The target is an Excalibur calcium-binding domain-containing protein from Deinococcus: MHRLIRPLLPLLLCGAAHATPAWVMPVTKLYPVPNQTSAPVRTLNARTALNLNRCYALWCDVQFGATRGWILRAAVNTTGDCRRLVPLGLKDLRRTEAAYHTSRDPNRNGVACEPMDRPLLGR

The starting binder is a 116-residue nanobody: QVQLVESGGGLVRTGGSLRLSCAASGSDLSNSVFKWYRQAPGLQREWIATIISDDLSFYASSVEGRFTGSRENEETVYLYLNNLEPEDTAVYYCEVELAATYRDYWGQGTQVTVSS

Co-folded model of the target and the binder:
Amino acid sequence: MHRLIRPLLPLLLCGAAHATPAWVMPVTKLYPVPNQTSAPVRTLNARTALNLNRCYALWCDVQFGATRGWILRAAVNTTGDCRRLVPLGLKDLRRTEAAYHTSRDPNRNGVACEPMDRPLLGR
Amino acid sequence: QVQLVESGGGLVRTGGSLRLSCAASGSDLSNSVFKWYRQAPGLQREWIATIISDDLSFYASSVEGRFTGSRENEETVYLYLNNLEPEDTAVYYCEVELAATYRDYWGQGTQVTVSS
């Protein structure tokens, strides 16, 4: 009697599911463009929840209510491990960044979520 | 260590066009953001564009509709300057922001001169 092998459900994350729950740790300015000299749209209180689209370099594209804007990456945190964080651009995180945690820094070199992580003492 | 070289500046008449290039080398630039600035004599350096990709770019109001950025690959961006006016005369600088090194890198600048 053959046992039916259940095929793995192809639950691929759709590209339209860019809205990742996130929050800012410190009081943070929300900008209309990824440029520090632009006038901020508003100031977000510490621990304000928002949706994260993706980070580029040190900027994160976010949605706060009806407002899409940009915040400095250093302020942003979300749930999950580096498999979730790296595709979002939350990679090479320094100890001073909100998303840094020792659980995300397995080689303990002070940089969390390094892509293609090497064993300890990345020389 | 990232090195940036701007090129493509020169002398052009009012209403003319130029293409500026910025070539970066020396690091992995896969998650980087390029910016263009300009500085006219006696003025402060002015942000004019941020280029993440062809579909994700931002412009200062002073140049929006006339200047267009593009990103050929991870290492090279262009800035197309159209309908140039004498007030566009400046040294144009490229900057790249890179999370892996937590630093900004700048080129030497390229001169754009617009004559009547």

The site consists mostly of loops, and numbering is sequential along each chain rather than by an antibody scheme. The binder's CDR2 residues Ile52, Leu56 and Phe58 cover a nonpolar target patch formed by Val33, Pro34, Tyr56 and Trp70. CDR1 reaches target Tyr56, Ala57 and Lys91, while CDR3 meets target Ala57, Leu58 and Arg94. All structures and binding effects are computed estimates that await experimental confirmation.

If the starting binder receives p.Ala100Gly and p.Tyr102Phe in CDR3, its complex is predicted to form far less readily. Ala100 originally hydrogen-bonds through its backbone to target Arg94, and Tyr102 rests against target Leu58 and Arg94. The mutant has no reliable pose, so added flexibility from glycine and loss of the tyrosine hydroxyl are both possible causes.

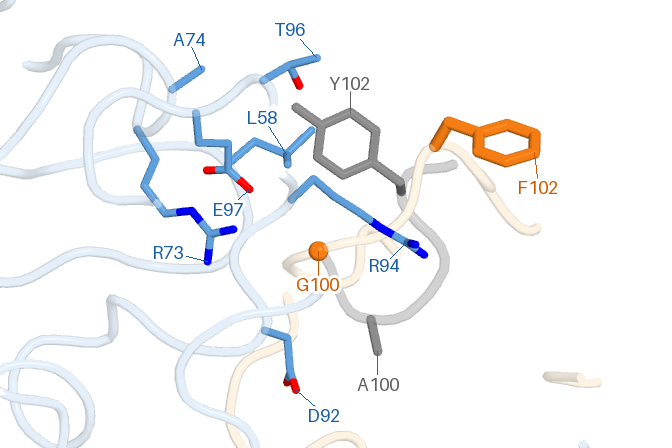
Replacements p.Ala100Gly and p.Tyr102Phe near target Leu58 and Arg94, with old side chains gray, new ones orange and target residues blue. Throughout, dashed lines are the polar contacts of just the one model drawn; the description keeps to bonds found in a majority of the models.

For p.Tyr102Lys alone, the predicted verdict is a large loss. The ring that lay against target Leu58 and Arg94 is gone, and no dependable binding mode emerges. A positive charge probably suits neither the leucine nor the arginine.

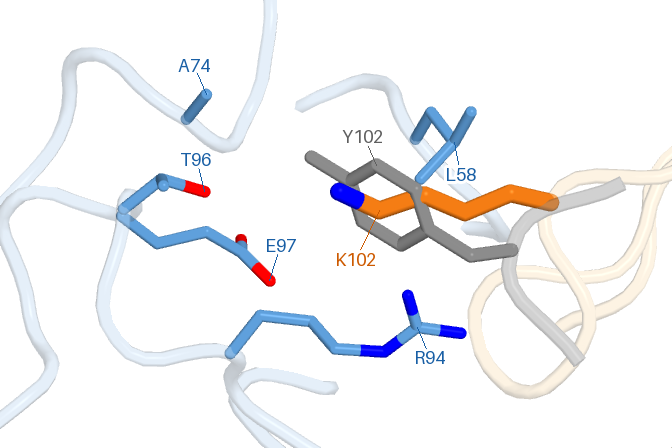
Replacement p.Tyr102Lys near target Leu58 and Arg94.

Once p.Asn31Asp in CDR1 and p.Glu97Tyr in CDR3 are made, the modelled interaction is severely undermined. Binder Asn31 contacts target Lys91, and binder Glu97 only grazes target Ala57 and Trp59. The mutant cannot be placed with confidence, and the two effects cannot be separated.

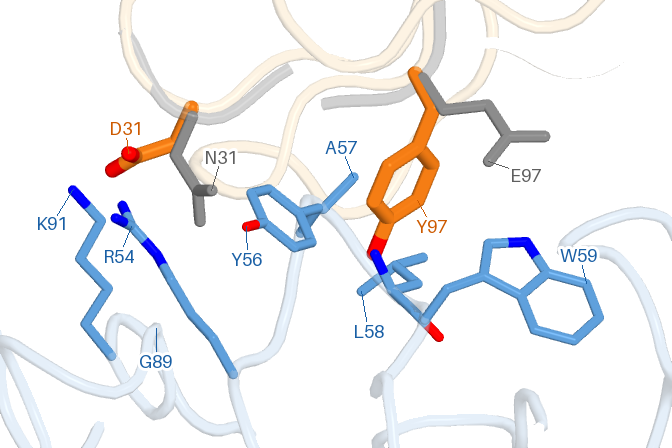
Replacements p.Asn31Asp and p.Glu97Tyr, overlaid on the earlier pose, near target Ala57, Trp59 and Lys91.

For predicted binding, p.Ala99Ser in CDR3 is beneficial. Whereas alanine only rests on target Ala57, serine also contacts Lys91, hydrogen-bonds to Asp92 and engages Arg73 through its backbone. A small hydroxyl apparently satisfies these polar neighbours without crowding them. Elsewhere, binder Asn31 gains a hydrogen bond to the target Cys55 backbone, and binder Tyr102 one to target Glu97. This mutant becomes the working design.

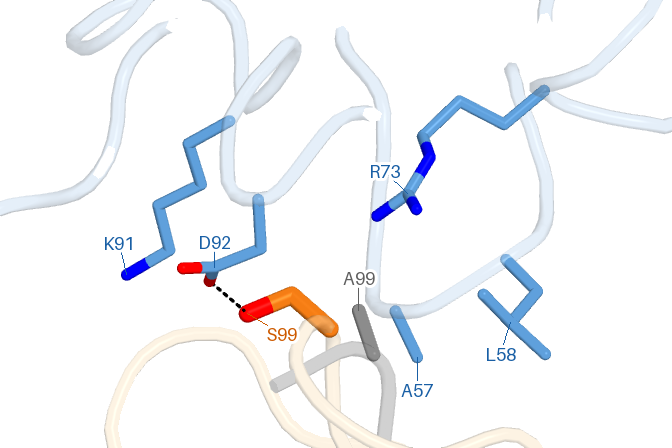
Replacement p.Ala99Ser among target Ala57, Arg73, Lys91 and Asp92.

With p.Asn31His and p.Leu98Tyr, the binder likely ranks below the working design. His31 gives up the bond to target Cys55 but bonds to Lys91 and the Pro87 backbone, while binder position 98 in CDR3 stays peripheral. Binder Asp28 and Ser30 also engage target Lys91, but binder Lys35 and Trp47 lose target Pro34 and Asn35, and Ser99 loses its backbone bond to target Arg73. The gains around CDR1 may come at the expense of the fit elsewhere.

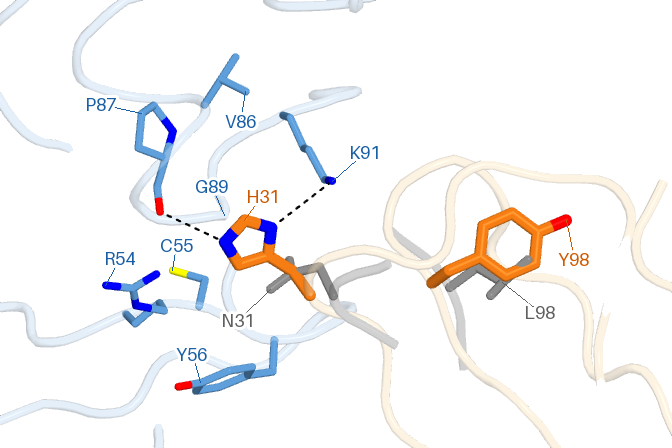
Replacements p.Asn31His and p.Leu98Tyr, with target Arg54, Cys55, Pro87 and Lys91.

If the working design takes p.Leu98Asn and p.Ser99Tyr, the complex is expected to form much less readily. Binder Leu98 has only marginal contacts, whereas Ser99 bonds to target Arg73 and Asp92. No credible pose remains. Tyrosine may be too large for the serine's place, although the asparagine could also contribute.

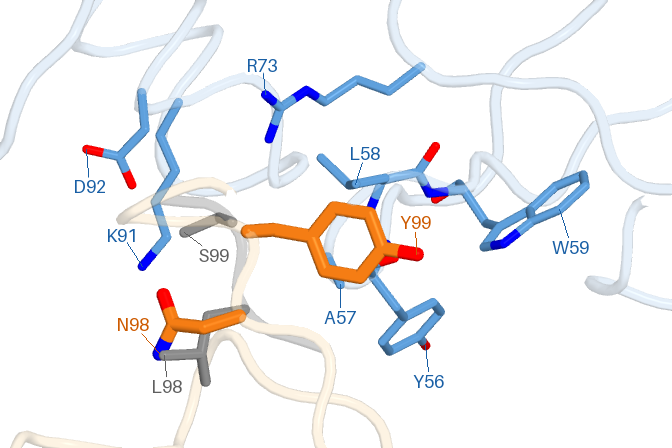
Replacements p.Leu98Asn and p.Ser99Tyr, overlaid on the earlier pose, near target Leu58, Arg73 and Asp92.

For p.Ile52Val in CDR2, the computed verdict is a large loss. Binder Ile52 sits against target Tyr56 and Trp70, and shortening it by one carbon leaves the pose unresolved. This suggests that the aromatic patch needs to be filled closely.

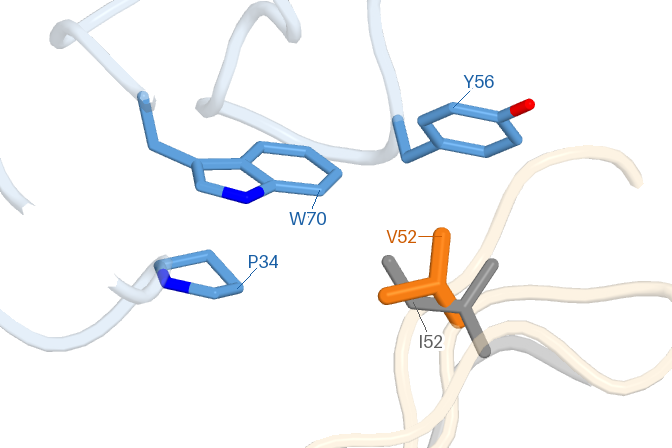
Replacement p.Ile52Val beside target Tyr56 and Trp70.

Once p.Tyr102Leu is made, the predicted interaction is roughly preserved. Leucine keeps the contact with target Leu58 but cannot hydrogen-bond to target Glu97. In this background, nonpolar contact appears sufficient without a ring or hydroxyl. The working design retains tyrosine.

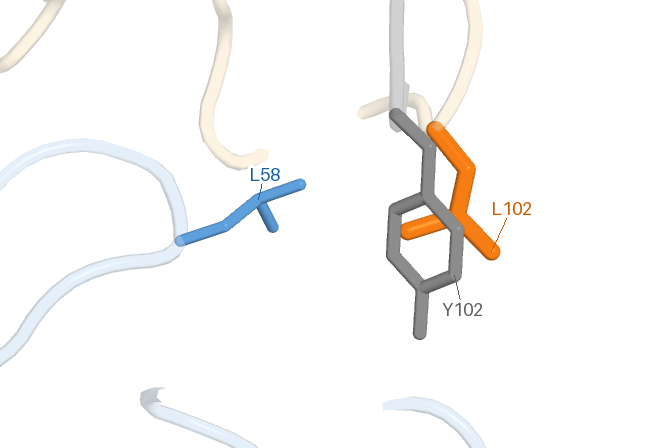
Replacement p.Tyr102Leu beside target Leu58, with the old binder overlaid on the new pose.

For modelled binding, p.Ser57Thr in CDR2 together with p.Asp104Ser in CDR3 is beneficial. Neither position contacts the target consistently before or after, so the effect is presumably indirect. Binder Ser99 now bonds to target Arg73 through its side chain instead of its backbone, and also to the Lys91 backbone. Binder Trp47 reaches target Val33, while Ala100 loses a contact with target Asp92 and Tyr102 its bond to target Glu97. Both replacements enter the working design.

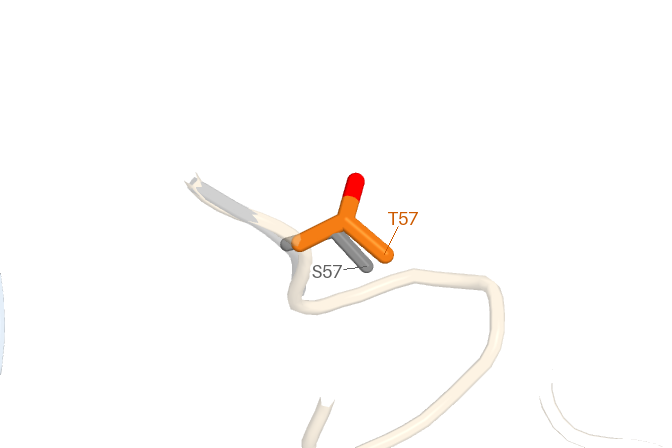
Replacement p.Ser57Thr, with no target residue close enough to be drawn.

With p.Glu97Ser and p.Ser99Tyr, the binder likely ranks far below the working design. Binder position 97 remains marginal, now brushing only target Ala57. Tyr99 lies against target Ala57, Arg73, Lys91 and Asp92 but makes none of the serine's hydrogen bonds. Binder Tyr102 regains its bond to target Glu97, evidently without compensating. Both Tyr99 mutants thus point to a preference for a small polar residue, although neither isolates it.

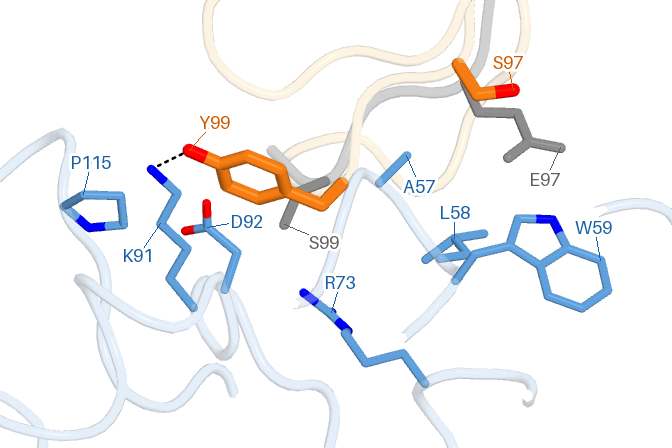
Replacements p.Glu97Ser and p.Ser99Tyr near target Ala57, Arg73, Lys91 and Asp92.

If p.Leu98Gly and p.Tyr102Leu are introduced, the complex is predicted to form less readily. Gly98 grazes target Ala57 and Leu58 as leucine did, but Leu102 keeps none of the tyrosine's contacts with target Leu58, Arg94 and Glu97. Binder Ser99 also loses its bonds to target Arg73 and Lys91. Since Leu102 is tolerated in an earlier background, glycine may be loosening CDR3, though the background also differs.

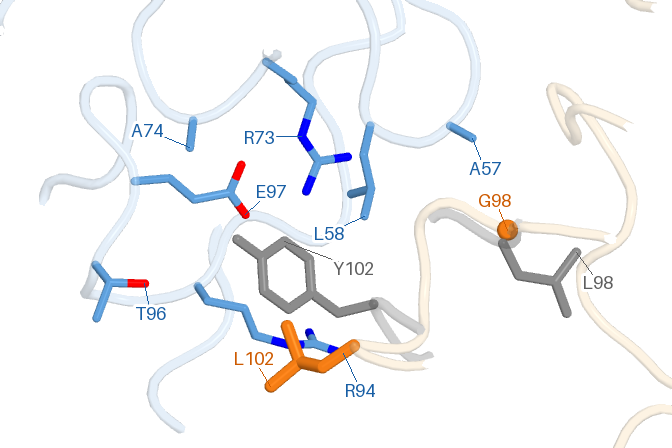
Replacements p.Leu98Gly and p.Tyr102Leu near target Ala57, Leu58, Arg94 and Glu97.

For p.Leu56Phe in CDR2 with p.Tyr102Phe, the predicted verdict is a large loss. Phe56 meets target Tyr56 and Trp70 as leucine did, whereas Phe102 keeps only Arg94 of the tyrosine's partners. Binder Ser99 again loses its bonds to target Arg73 and Lys91. A missing hydroxyl is an incomplete explanation, given the tolerance of Leu102, and the extra bulk at binder position 56 may also matter.

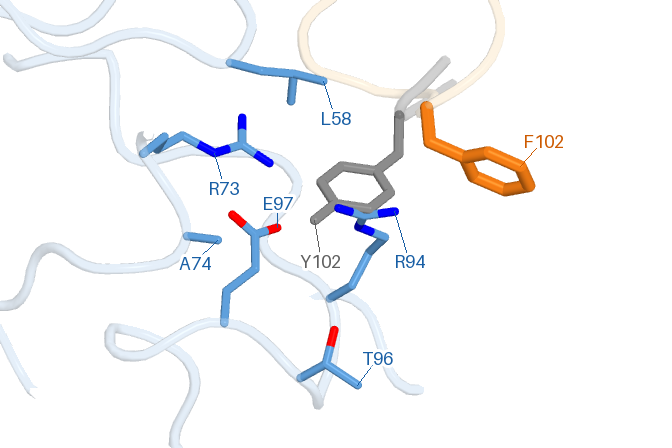
Replacement p.Tyr102Phe near target Leu58, Arg94 and Glu97.

Once p.Asn31Asp and the CDR2 replacement p.Asp54Ser are made, the computed interaction is strengthened. Binder Asn31 hydrogen-bonds to target Arg54 and the Cys55 backbone. Asp31 instead forms salt bridges with Arg54 and Lys91, while keeping a backbone bond to Ala57. Binder Asp28 also pairs with target Arg118, and Ser30 bonds to target Lys91. Binder position 54 has no lasting contact in either form.

Charge complementarity is a plausible cause, though it is not isolated. The earlier loss with Asp31 may therefore reflect the accompanying p.Glu97Tyr or the different background. Both new replacements are carried forward.

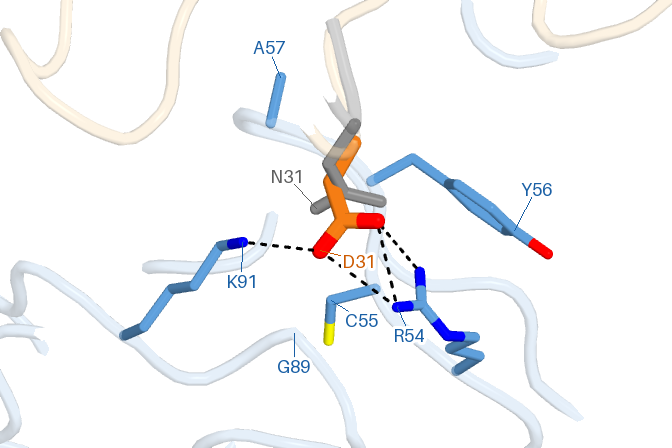
Replacement p.Asn31Asp near target Arg54, Ala57 and Lys91.

For predicted binding, p.Asp28Leu with p.Lys35Asn in CDR1 is essentially inconsequential. Leu28 loses the salt bridge to target Arg118 and the contact with Pro119, and binder Asn35 loses the lysine's bond to the target Pro34 backbone. A new hydrogen bond from binder Tyr37 to target Asn35 may offset these losses, or the lost contacts may contribute little. The working design is unchanged.

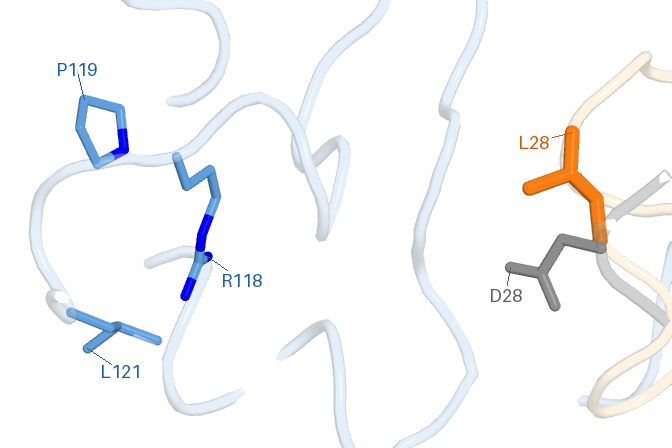
Replacement p.Asp28Leu near target Arg118 and Pro119.

With p.Asp31Trp and p.Lys35Leu, the binder likely ranks well below the working design, by a large margin. Trp31 lies against target Arg54, Tyr56 and Lys91 and keeps the backbone bond to Ala57, but the salt bridges disappear. Leu35 no longer reaches the target, and binder Asp28 and Ser30 lose target Arg118 and Lys91, respectively. Because the lysine can be lost without a net penalty in the preceding mutant, position 31 is the likelier cause.

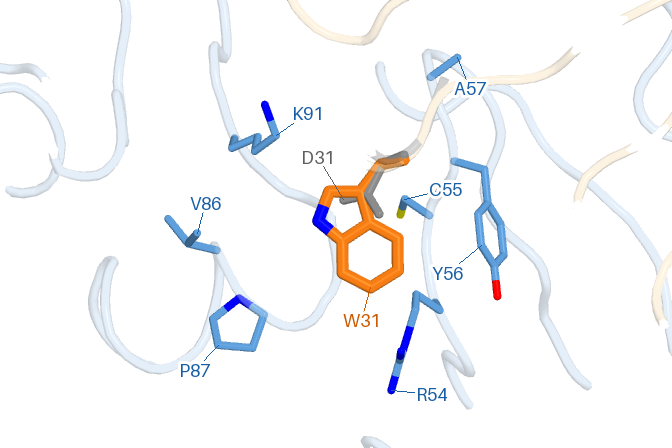
Replacement p.Asp31Trp near target Arg54, Tyr56 and Lys91.

If the binder undergoes p.Thr101Gln and p.Tyr102Lys, its complex is expected to form less readily. Gln101 keeps the threonine's backbone bond to target Arg94. Lys102 merely brushes that arginine, whereas tyrosine contacts target Leu58, Arg73, Arg94 and Glu97. Binder Asp28 also loses target Arg118. The result agrees with the earlier single lysine replacement, and neither change is kept.

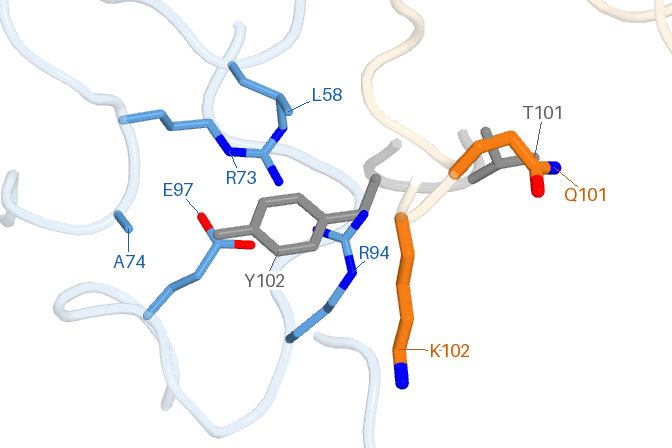
Replacements p.Thr101Gln and p.Tyr102Lys near target Leu58, Arg73, Arg94 and Glu97.

The best design overall carries p.Asn31Asp, p.Asp54Ser, p.Ser57Thr, p.Ala99Ser and p.Asp104Ser. It has a confidently modelled interface and is predicted to bind far better than the starting nanobody.

Its sequence is: QVQLVESGGGLVRTGGSLRLSCAASGSDLSDSVFKWYRQAPGLQREWIATIISSDLTFYASSVEGRFTGSRENEETVYLYLNNLEPEDTAVYYCEVELSATYRSYWGQGTQVTVSS

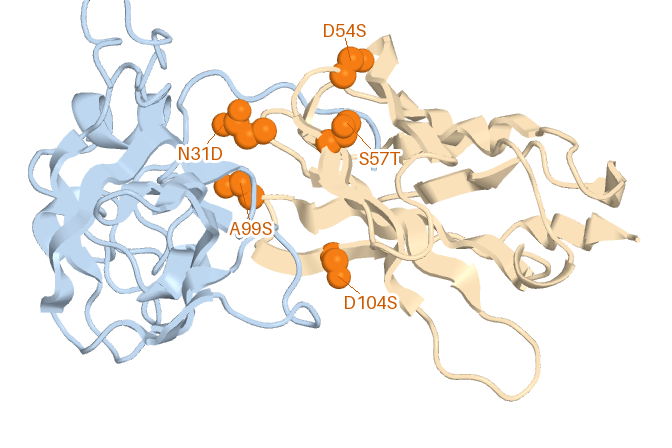
The final complex, with the target pale blue, the binder pale orange and side chains that differ from the start as orange spheres.

Against this target, the predictions favor a close nonpolar fit over Tyr56 and Trp70, supplied by binder Ile52, Leu56 and Phe58. They favor an acidic side chain at binder position 31, between target Arg54 and Lys91, and a small hydroxyl at position 99, among target Arg73, Lys91 and Asp92. The backbone of binder residues 100 and 101 holds target Arg94, and tyrosine at 102 covers target Leu58, with leucine tolerated in one background. Thr57, Ser104 and Ser54 accompany predicted gains without steady target contacts.

The clearest replacements to avoid are valine at binder position 52 and lysine at 102, each disfavored on its own. Rings at 31 or 99, phenylalanine at 56 or 102, and glycine at 98 or 100 also accompany predicted losses, although each is tested only in combination.